# Mutating a minibinder against a bacterial HTH-type transcriptional regulator

The target is an HTH-type transcriptional regulator from bacteria.

Target sequence: MPALARPRVGPPPDPASGEAAWDDALAIPELSPRELEIARLVARGYPNKTVAAVLDLSPWTVATYLRRIYMKFGVRCRAAMVRELCRRGLER

Starting binder sequence: EEEEEEELLELLSEEQAEEFFELLTERFKHSRILQARAERLDDDEIDQAIDEAFLAVLMRYLQNGGLSMEEAVDAIIEALLEEAEDDD

A model of the two together, with the target as the first chain:
């Protein structure tokens, strides 16, 4: 009696769309820990001044970090940055 | 307008950018004038003021053939303070 039926070789899953091209196309520099903190709070819908208060930063500092985050993500606005953060699974 | 977005930050390595942000953060925290100004402005006005200050300093960098990091930080603070002085 063949007792091997349980561990059967199914069709191998193809890595059809699990390409690393996401990471290479976005091989922009990683966000620093502070940049990531800021991006996550912005993604939750907090205004820049609230982000500043939570992190004990000046609103001027938060605006400066957002410029760098936009540059690193290759985006031009807040909404696009939030979308990109979510696409990468970094929003939480 | 065919200007590509040139960024002062593109001229800095990651390590230089971290130092630059630390210097700016200290200057912003110690300037009561800029703190008071941020309270009067909304987020969009703050973003615009930063945009304009960075552009002005980038233009100075290109005209002078360079600026030190301290000079760039000072110039950004000066640009923002000039708008605050106009409140008088």
């Amino acid at each position: 009696m063949p007792a091997l039926a349980r561990p059967r070789v199914g069709p191998p899953p193809d890595p059809a769309s699990g390409e690393a091209a996401w990471d290479d196309a976005l091989a922009i520099p990683e966000l620093s820990p502070r940049e990531l903190e800021i991006a996550r709070l912005v993604a939750r819908g907090y205004p820049n001044k609230t982000v500043a208060a939570v992190l004990d930063l000046s609103p001027w500092t938060v605006a400066t970090y957002l410029r760098r985050i936009y540059m690193k993500f290759g985006v031009r606005c807040r909404a696009a940055m939030v979308r990109e953060l979510c696409r990468r699974g970094l929003e939480r | 307008e065919e200007e590509e977005e040139e960024e002062l930050l593109e001229l800095l390595s990651e390590e230089q950018a971290e130092e630059f942000f630390e210097l700016l953060t200290e200057r912003f925290k110690h300037s009561r004038i800029l703190q008071a100004r941020a309270e009067r402005l909304d987020d969009d006005e703050i973003d615009q003021a930063i945009d304009e200050a960075f552009l002005a300093v980038l233009m100075r960098y290109l005209q002078n053939g360079g600026l030190s990091m301290e000079e760039a930080v000072d110039a950004i603070i000066e640009a923002l303070l000039e708008e605050a002085e106009d409140d008088d």

Nothing here is measured: every structure and every effect on binding is a computed prediction.

## 1. E39D

The first mutant, E39D, leaves predicted affinity essentially unchanged. This position in the binder's third helix only grazes target K49, whether it holds glutamate or aspartate. The charge is conserved and there is little contact to lose, which probably explains the indifference. The starting design remains the incumbent.

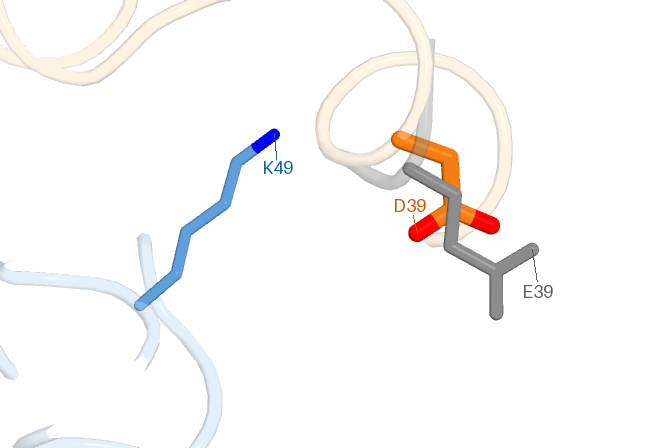
E39D beside target K49, with the old side chain in gray, the new one in orange and the target residue in blue. These views use one predicted model apiece and draw its polar contacts as dashes; the text goes by what most predictions agree on, which may be fewer bonds.

## 2. E6H/T25L

E6H/T25L is predicted to bind more tightly and becomes the incumbent. In helix 1, binder E6 has no stable partner, whereas H6 rests against target R76. In helix 2, binder T25 only skims target R34, L57 and T61, while L25 settles onto T61, T64 and Y65. Threonine methyl groups and a tyrosine ring are plausible partners for leucine, though I can't divide the credit between the mutations.

The surroundings shift too. Binder A17 gains contact with target M71, binder F21 trades target Y65 for R67, and binder E22 pairs with target R68. The salt bridges from binder E7 and E14 to target R67 and K72, respectively, disappear.

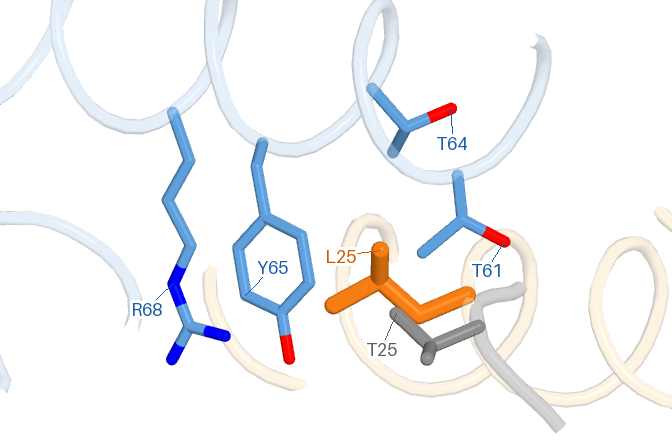
T25L with target T61, T64, Y65 and R68, the old binder superposed on the new pose.

## 3. H6Q/A38I/A49S

Computed binding goes down sharply with H6Q/A38I/A49S, so the incumbent stays. Binder Q6 still lies against target R76. In helix 3, I38 keeps touching target W60 but gives up alanine's contact with P59 and its backbone hydrogen bond to K49. In helix 4, S49 hardly reaches the W60 ring that A49 sits against.

Binder L34 and Q35 also let go of target W60 and S58, respectively, although binder E5 gains a salt bridge to target R67. I suspect that added bulk and polarity spoil the fit around the tryptophan.

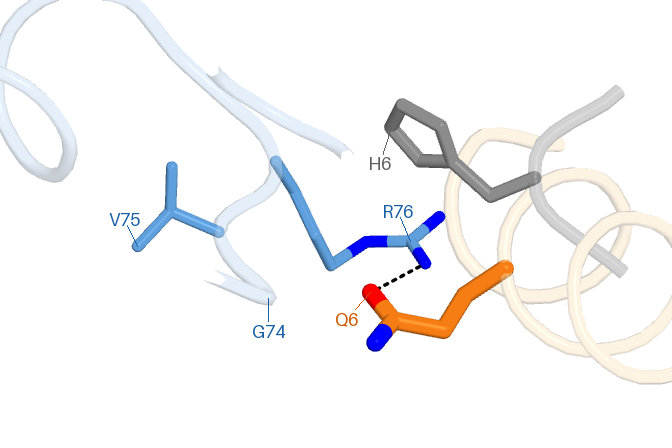
H6Q with target G74, V75 and R76.

## 4. L24V/D47T/F54I

L24V/D47T/F54I is predicted to bind far more weakly and is dropped. Shortening binder L24 in helix 2 leaves only a glancing contact with target T64. In helix 4, threonine cannot replace the salt bridge from D47 to target R67, and I54 scarcely meets the arginine that F54 lies against. Binder I50 loses R67 too. Helix 4 seems to hold this arginine by both its charge and its aliphatic stem, and a new salt bridge from binder E5 apparently cannot compensate.

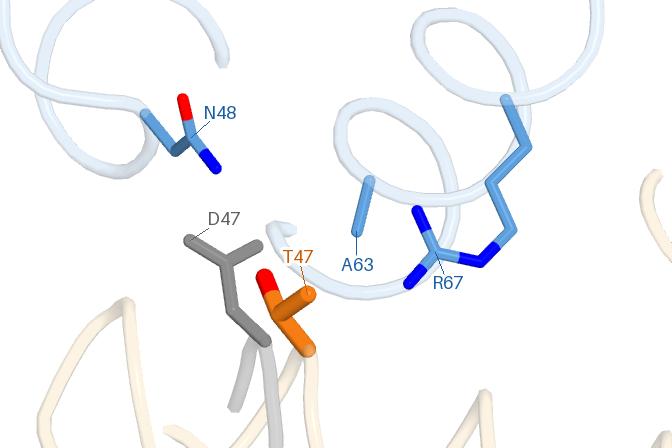
D47T with target N48, A63 and R67.

## 5. E10D/D43T

Predicted affinity decreases with E10D/D43T, and neither mutation is kept. In helix 1, the shorter D10 loses a faint contact with target R76. In helix 4, T43 still leans on target N48 but lacks the hydrogen bonds that D43 makes to the backbone of target N48 and K49. A carboxylate is a good acceptor for exposed backbone amides, so this looks like the costlier change, though it isn't tested alone.

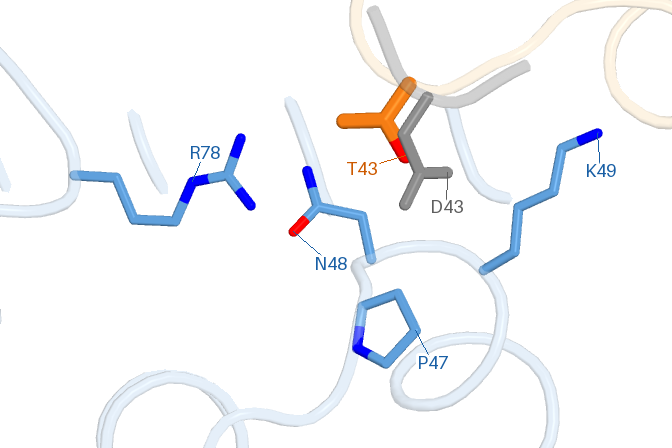
D43T with target P47, N48, K49 and R78.

## 6. A17Q

On its own, A17Q is predicted to strengthen binding, and this mutant takes over as incumbent. Curiously, glutamine at this helix 2 position makes less contact with target M71 than alanine does. Meanwhile binder H6 gains contact with that methionine. The benefit may therefore be indirect, a small rearrangement that lets helix 1 sit against M71.

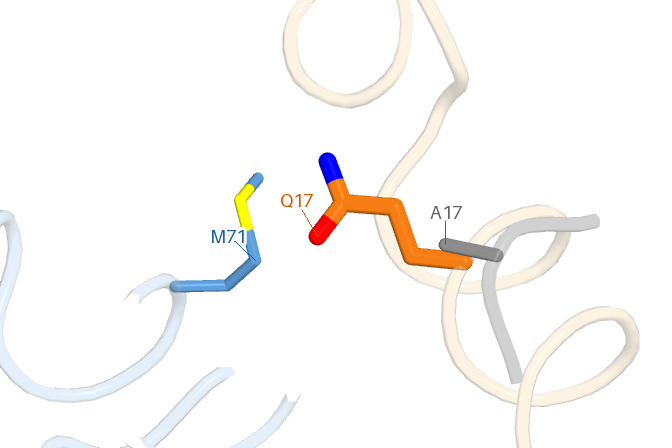
A17Q beside target M71.

## 7. E3Q/E10W/Q17M

E3Q/E10W/Q17M is predicted to weaken binding, leaving the incumbent in place. In helix 1, Q3 loses a marginal contact with target R76. Binder W10 and M17 both press against target M71, which their predecessors only brush, and binder H6 loses its contact there. Hydrophobic groups should suit a methionine, but here they may displace a more useful partner. That would agree with the A17Q result.

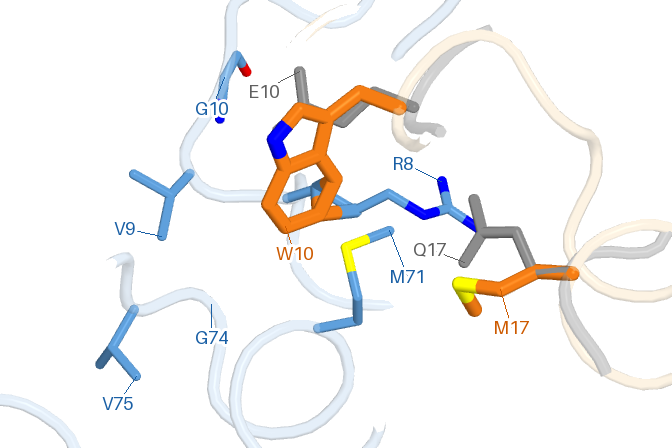
E10W and Q17M with target R8, V9, G10, M71, G74 and V75, the old binder superposed on the new pose.

## 8. Q35V

With Q35V, computed binding holds about level, and the incumbent keeps its glutamine. Binder Q35, in helix 3, rests on target S58, while valine makes only light contact with S58 and W60. Loosening this contact has no clear cost, which suggests that it contributes little.

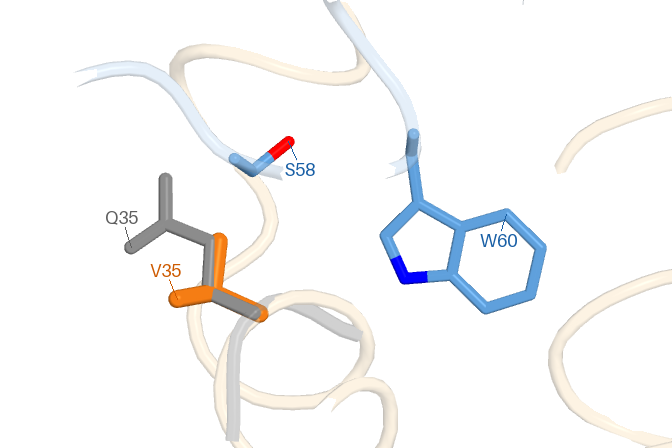
Q35V with target S58 and W60.

## 9. Q17Y/D42N/I50E

Predicted affinity decreases steeply for Q17Y/D42N/I50E, which is discarded. The mutant cannot be placed reliably on the target, so I can only reason from the incumbent. There, binder Q17 and the loop residue D42 just graze target M71 and K49, respectively, whereas I50 in helix 4 lies against target W60 and R67. Burying a carboxylate beside the tryptophan is the likeliest problem, even with an arginine nearby, but the other mutations may contribute.

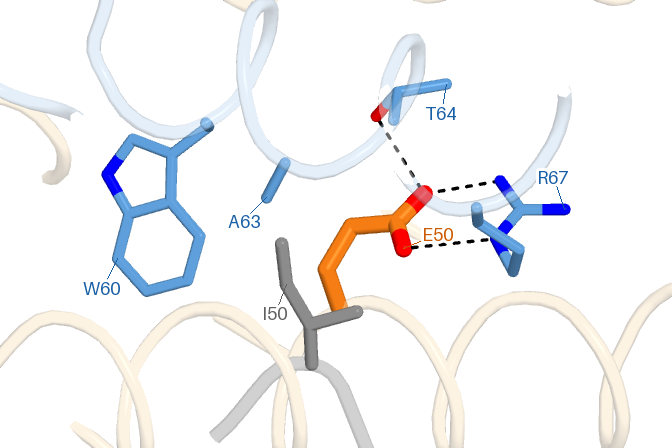
I50E with target W60, A63, T64 and R67.

## 10. E14P/D47T

The E14P/D47T mutant is predicted to bind more weakly and is not carried forward. Binder position 14 has no lasting target contact before or after, though proline could disturb helix 2. T47 again forfeits the salt bridge to target R67 and only skims N48 and A63. Binder I50 loses R67, and binder H6 loses target M71. Both mutants containing D47T loosen the hold on R67, which argues for aspartate without isolating its effect.

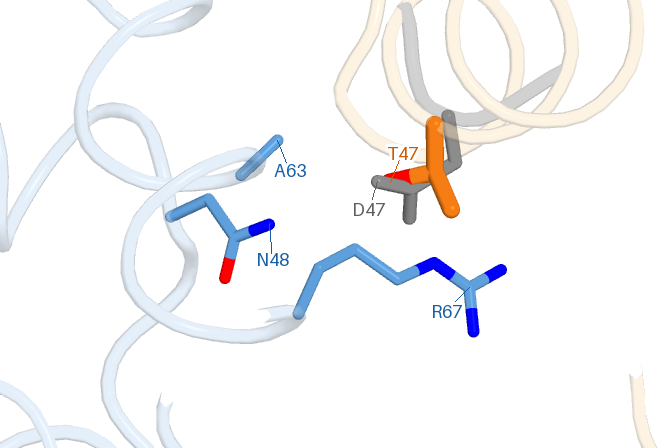
D47T beside target N48, A63 and R67.

## 11. L9Y/F21E/L24Y

L9Y/F21E/L24Y is predicted to weaken binding severely, and the incumbent stands. No trustworthy bound arrangement emerges, so the new contacts are unknown. In the incumbent, L9 in helix 1 touches target M71. In helix 2, L24 touches target T64, and F21 spreads across target T64, R67, R68 and M71. Glutamate might look attractive near arginines, but it cannot supply the broad nonpolar face of a phenyl ring. The bulkier tyrosines may also crowd the patch.

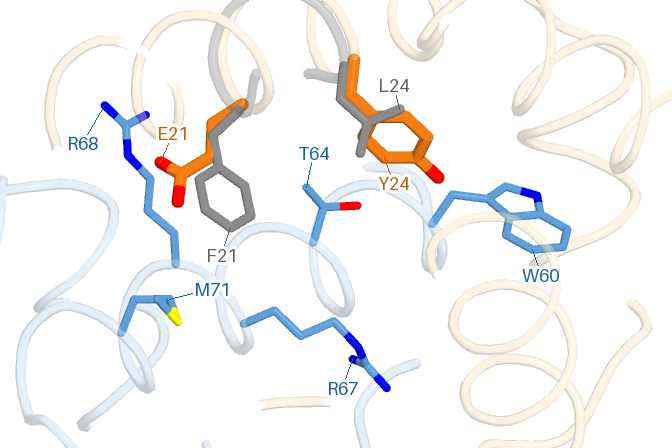
F21E and L24Y with target W60, T64, R67, R68 and M71, the mutant superposed on the earlier design's pose.

## 12. A38E

Computed binding goes down with A38E, so alanine stays. Binder E38 preserves the backbone hydrogen bond to target K49 and the contact with P59, but loses W60. Elsewhere, binder H6 reaches target Y70 and binder D47 adds a backbone hydrogen bond to target R67, evidently without offsetting the cost. Taken with the mutant containing A38I, this suggests that a small side chain is what lets position 38 meet K49, P59 and W60 together.

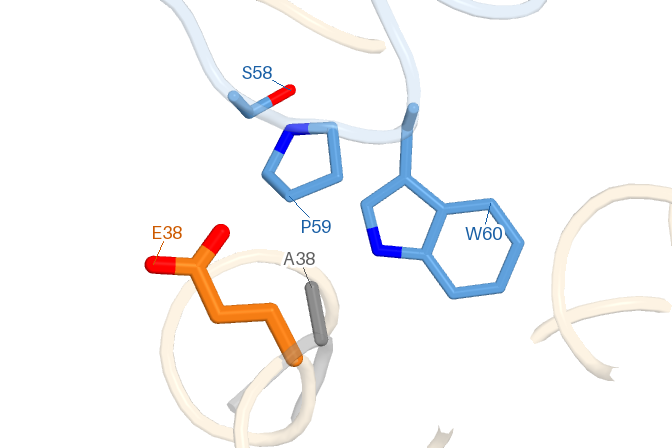
A38E with target S58, P59 and W60.

## 13. E18D/I50V

For E18D/I50V, predicted affinity decreases and the incumbent is unchanged. In helix 2, D18 turns a slight contact with target R68 into a salt bridge. Binder V50 keeps target W60 but exchanges R67 for A63. Binder D47 and F54 gain packing against target R67 and T64, respectively, while binder F21 and L24 come off T64 and binder L80 comes off W60. Perhaps the smaller valine reseats helix 4 at its neighbours' expense, though the two mutations aren't separated.

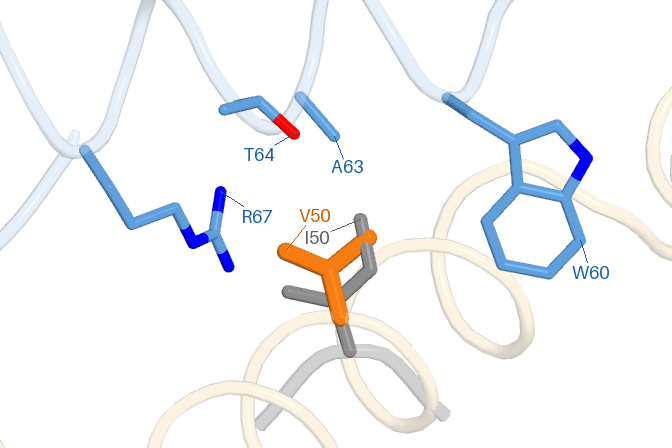
I50V with target W60, A63, T64 and R67.

## 14. E2G/L41V/L81E

Computed binding goes up with E2G/L41V/L81E, making it the new incumbent. Neither binder position 2, near the N terminus, nor position 81, in helix 5, contacts the target consistently in either form. In the loop after helix 3, V41 keeps the backbone hydrogen bond to target K49 but loses leucine's contact with W60.

The gains lie elsewhere: binder E7 and E10 form salt bridges with target R76, and binder D47 adds a backbone hydrogen bond to target R67. These could account for the improvement, but the contacts don't reveal which mutation brings them about.

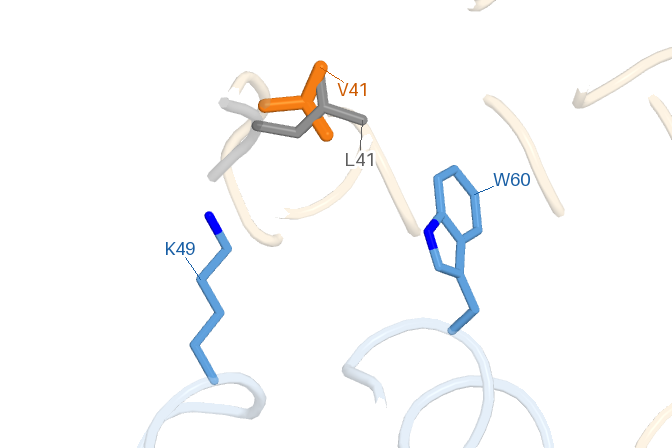
L41V with target K49 and W60.

## 15. L34V

L34V is predicted to bind much more weakly, and leucine is retained. Valine at this helix 3 position keeps both the packing and the backbone hydrogen bond with target W60. The only loss is the salt bridge between binder E7 and target R76, so the contacts don't readily explain an effect this large. A shorter, β-branched side chain may fit the ring less well or destabilize the helix, but that is conjecture.

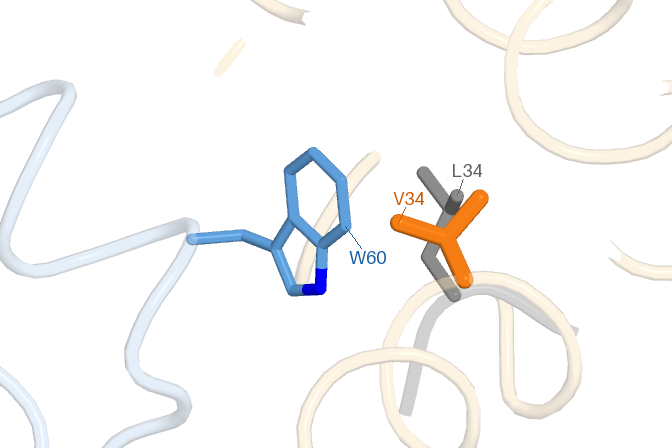
L34V beside target W60.

## 16. E39D/I50T

E39D/I50T is predicted to weaken binding and is set aside. Binder D39 just brushes target K49, while T50 leaves target W60 and R67 for A63. Binder D47 gains a hydrogen bond to target N48, and binder F54 replaces F21 against target T64. The salt bridges from binder E10 and E18 to target R76 and R68, respectively, are lost. Since E39D alone is neutral in the starting design, I50T is the probable cause: threonine seems too short and polar to span W60 and R67.

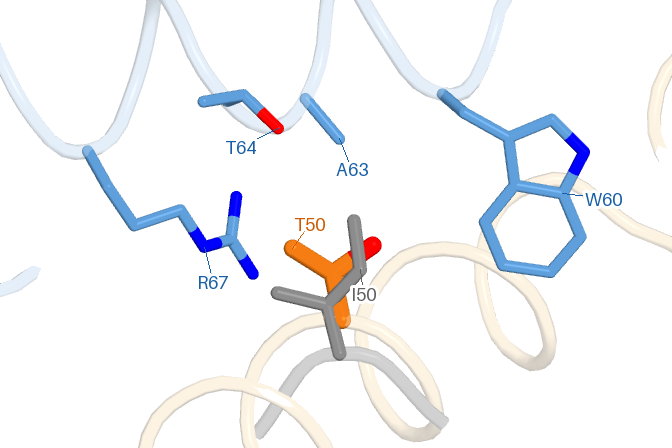
I50T with target W60, A63, T64 and R67.

## The final design

The best design is mutant 14, which carries E2G/E6H/A17Q/T25L/L41V/L81E and is predicted to bind far more tightly than the starting design.

Final binder sequence: EGEEEHELLELLSEEQQEEFFELLLERFKHSRILQARAERVDDDEIDQAIDEAFLAVLMRYLQNGGLSMEEAVDAIIEALEEEAEDDD

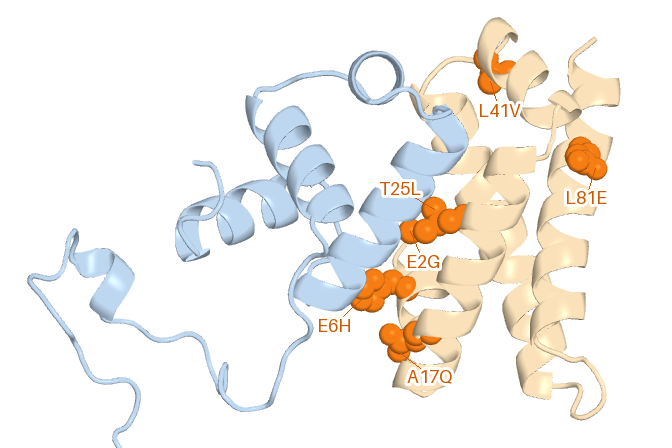
The final complex, with the target in pale blue, the binder in pale orange and the side chains that differ from the start as orange spheres.

## What this target wants from a binder

The predictions favor a close, largely nonpolar enclosure for target W60, built from binder F28, L34, R37, A38, I46, A49, I50 and L80. Shape matters here: single mutations support leucine over valine at 34 and alanine over glutamate at 38. Combined mutants point to isoleucine at 50, where it also reaches target R67.

Along the target helix from T61 to M71, the favored design presents an aromatic ring at binder 21 and leucines at 9, 24 and 25. Binder H6 covers target Y70, M71 and R76, with glutamine preferred to alanine at binder 17.

Acidic residues complete the modelled interface. Binder D43 engages the backbone of target N48 and K49, and binder D47 and D51 pair with target R67, against which binder F54 also lies. Binder E18 meets target R68, and binder E7 and E10 meet target R76.

The predictions argue against charge at binder 21 or 50, shorter side chains at 34 or 50, extra bulk at 38, and threonine in place of aspartate at 43 or 47. Apart from L34V and A38E, these warnings rest on combined mutations and are correspondingly less certain.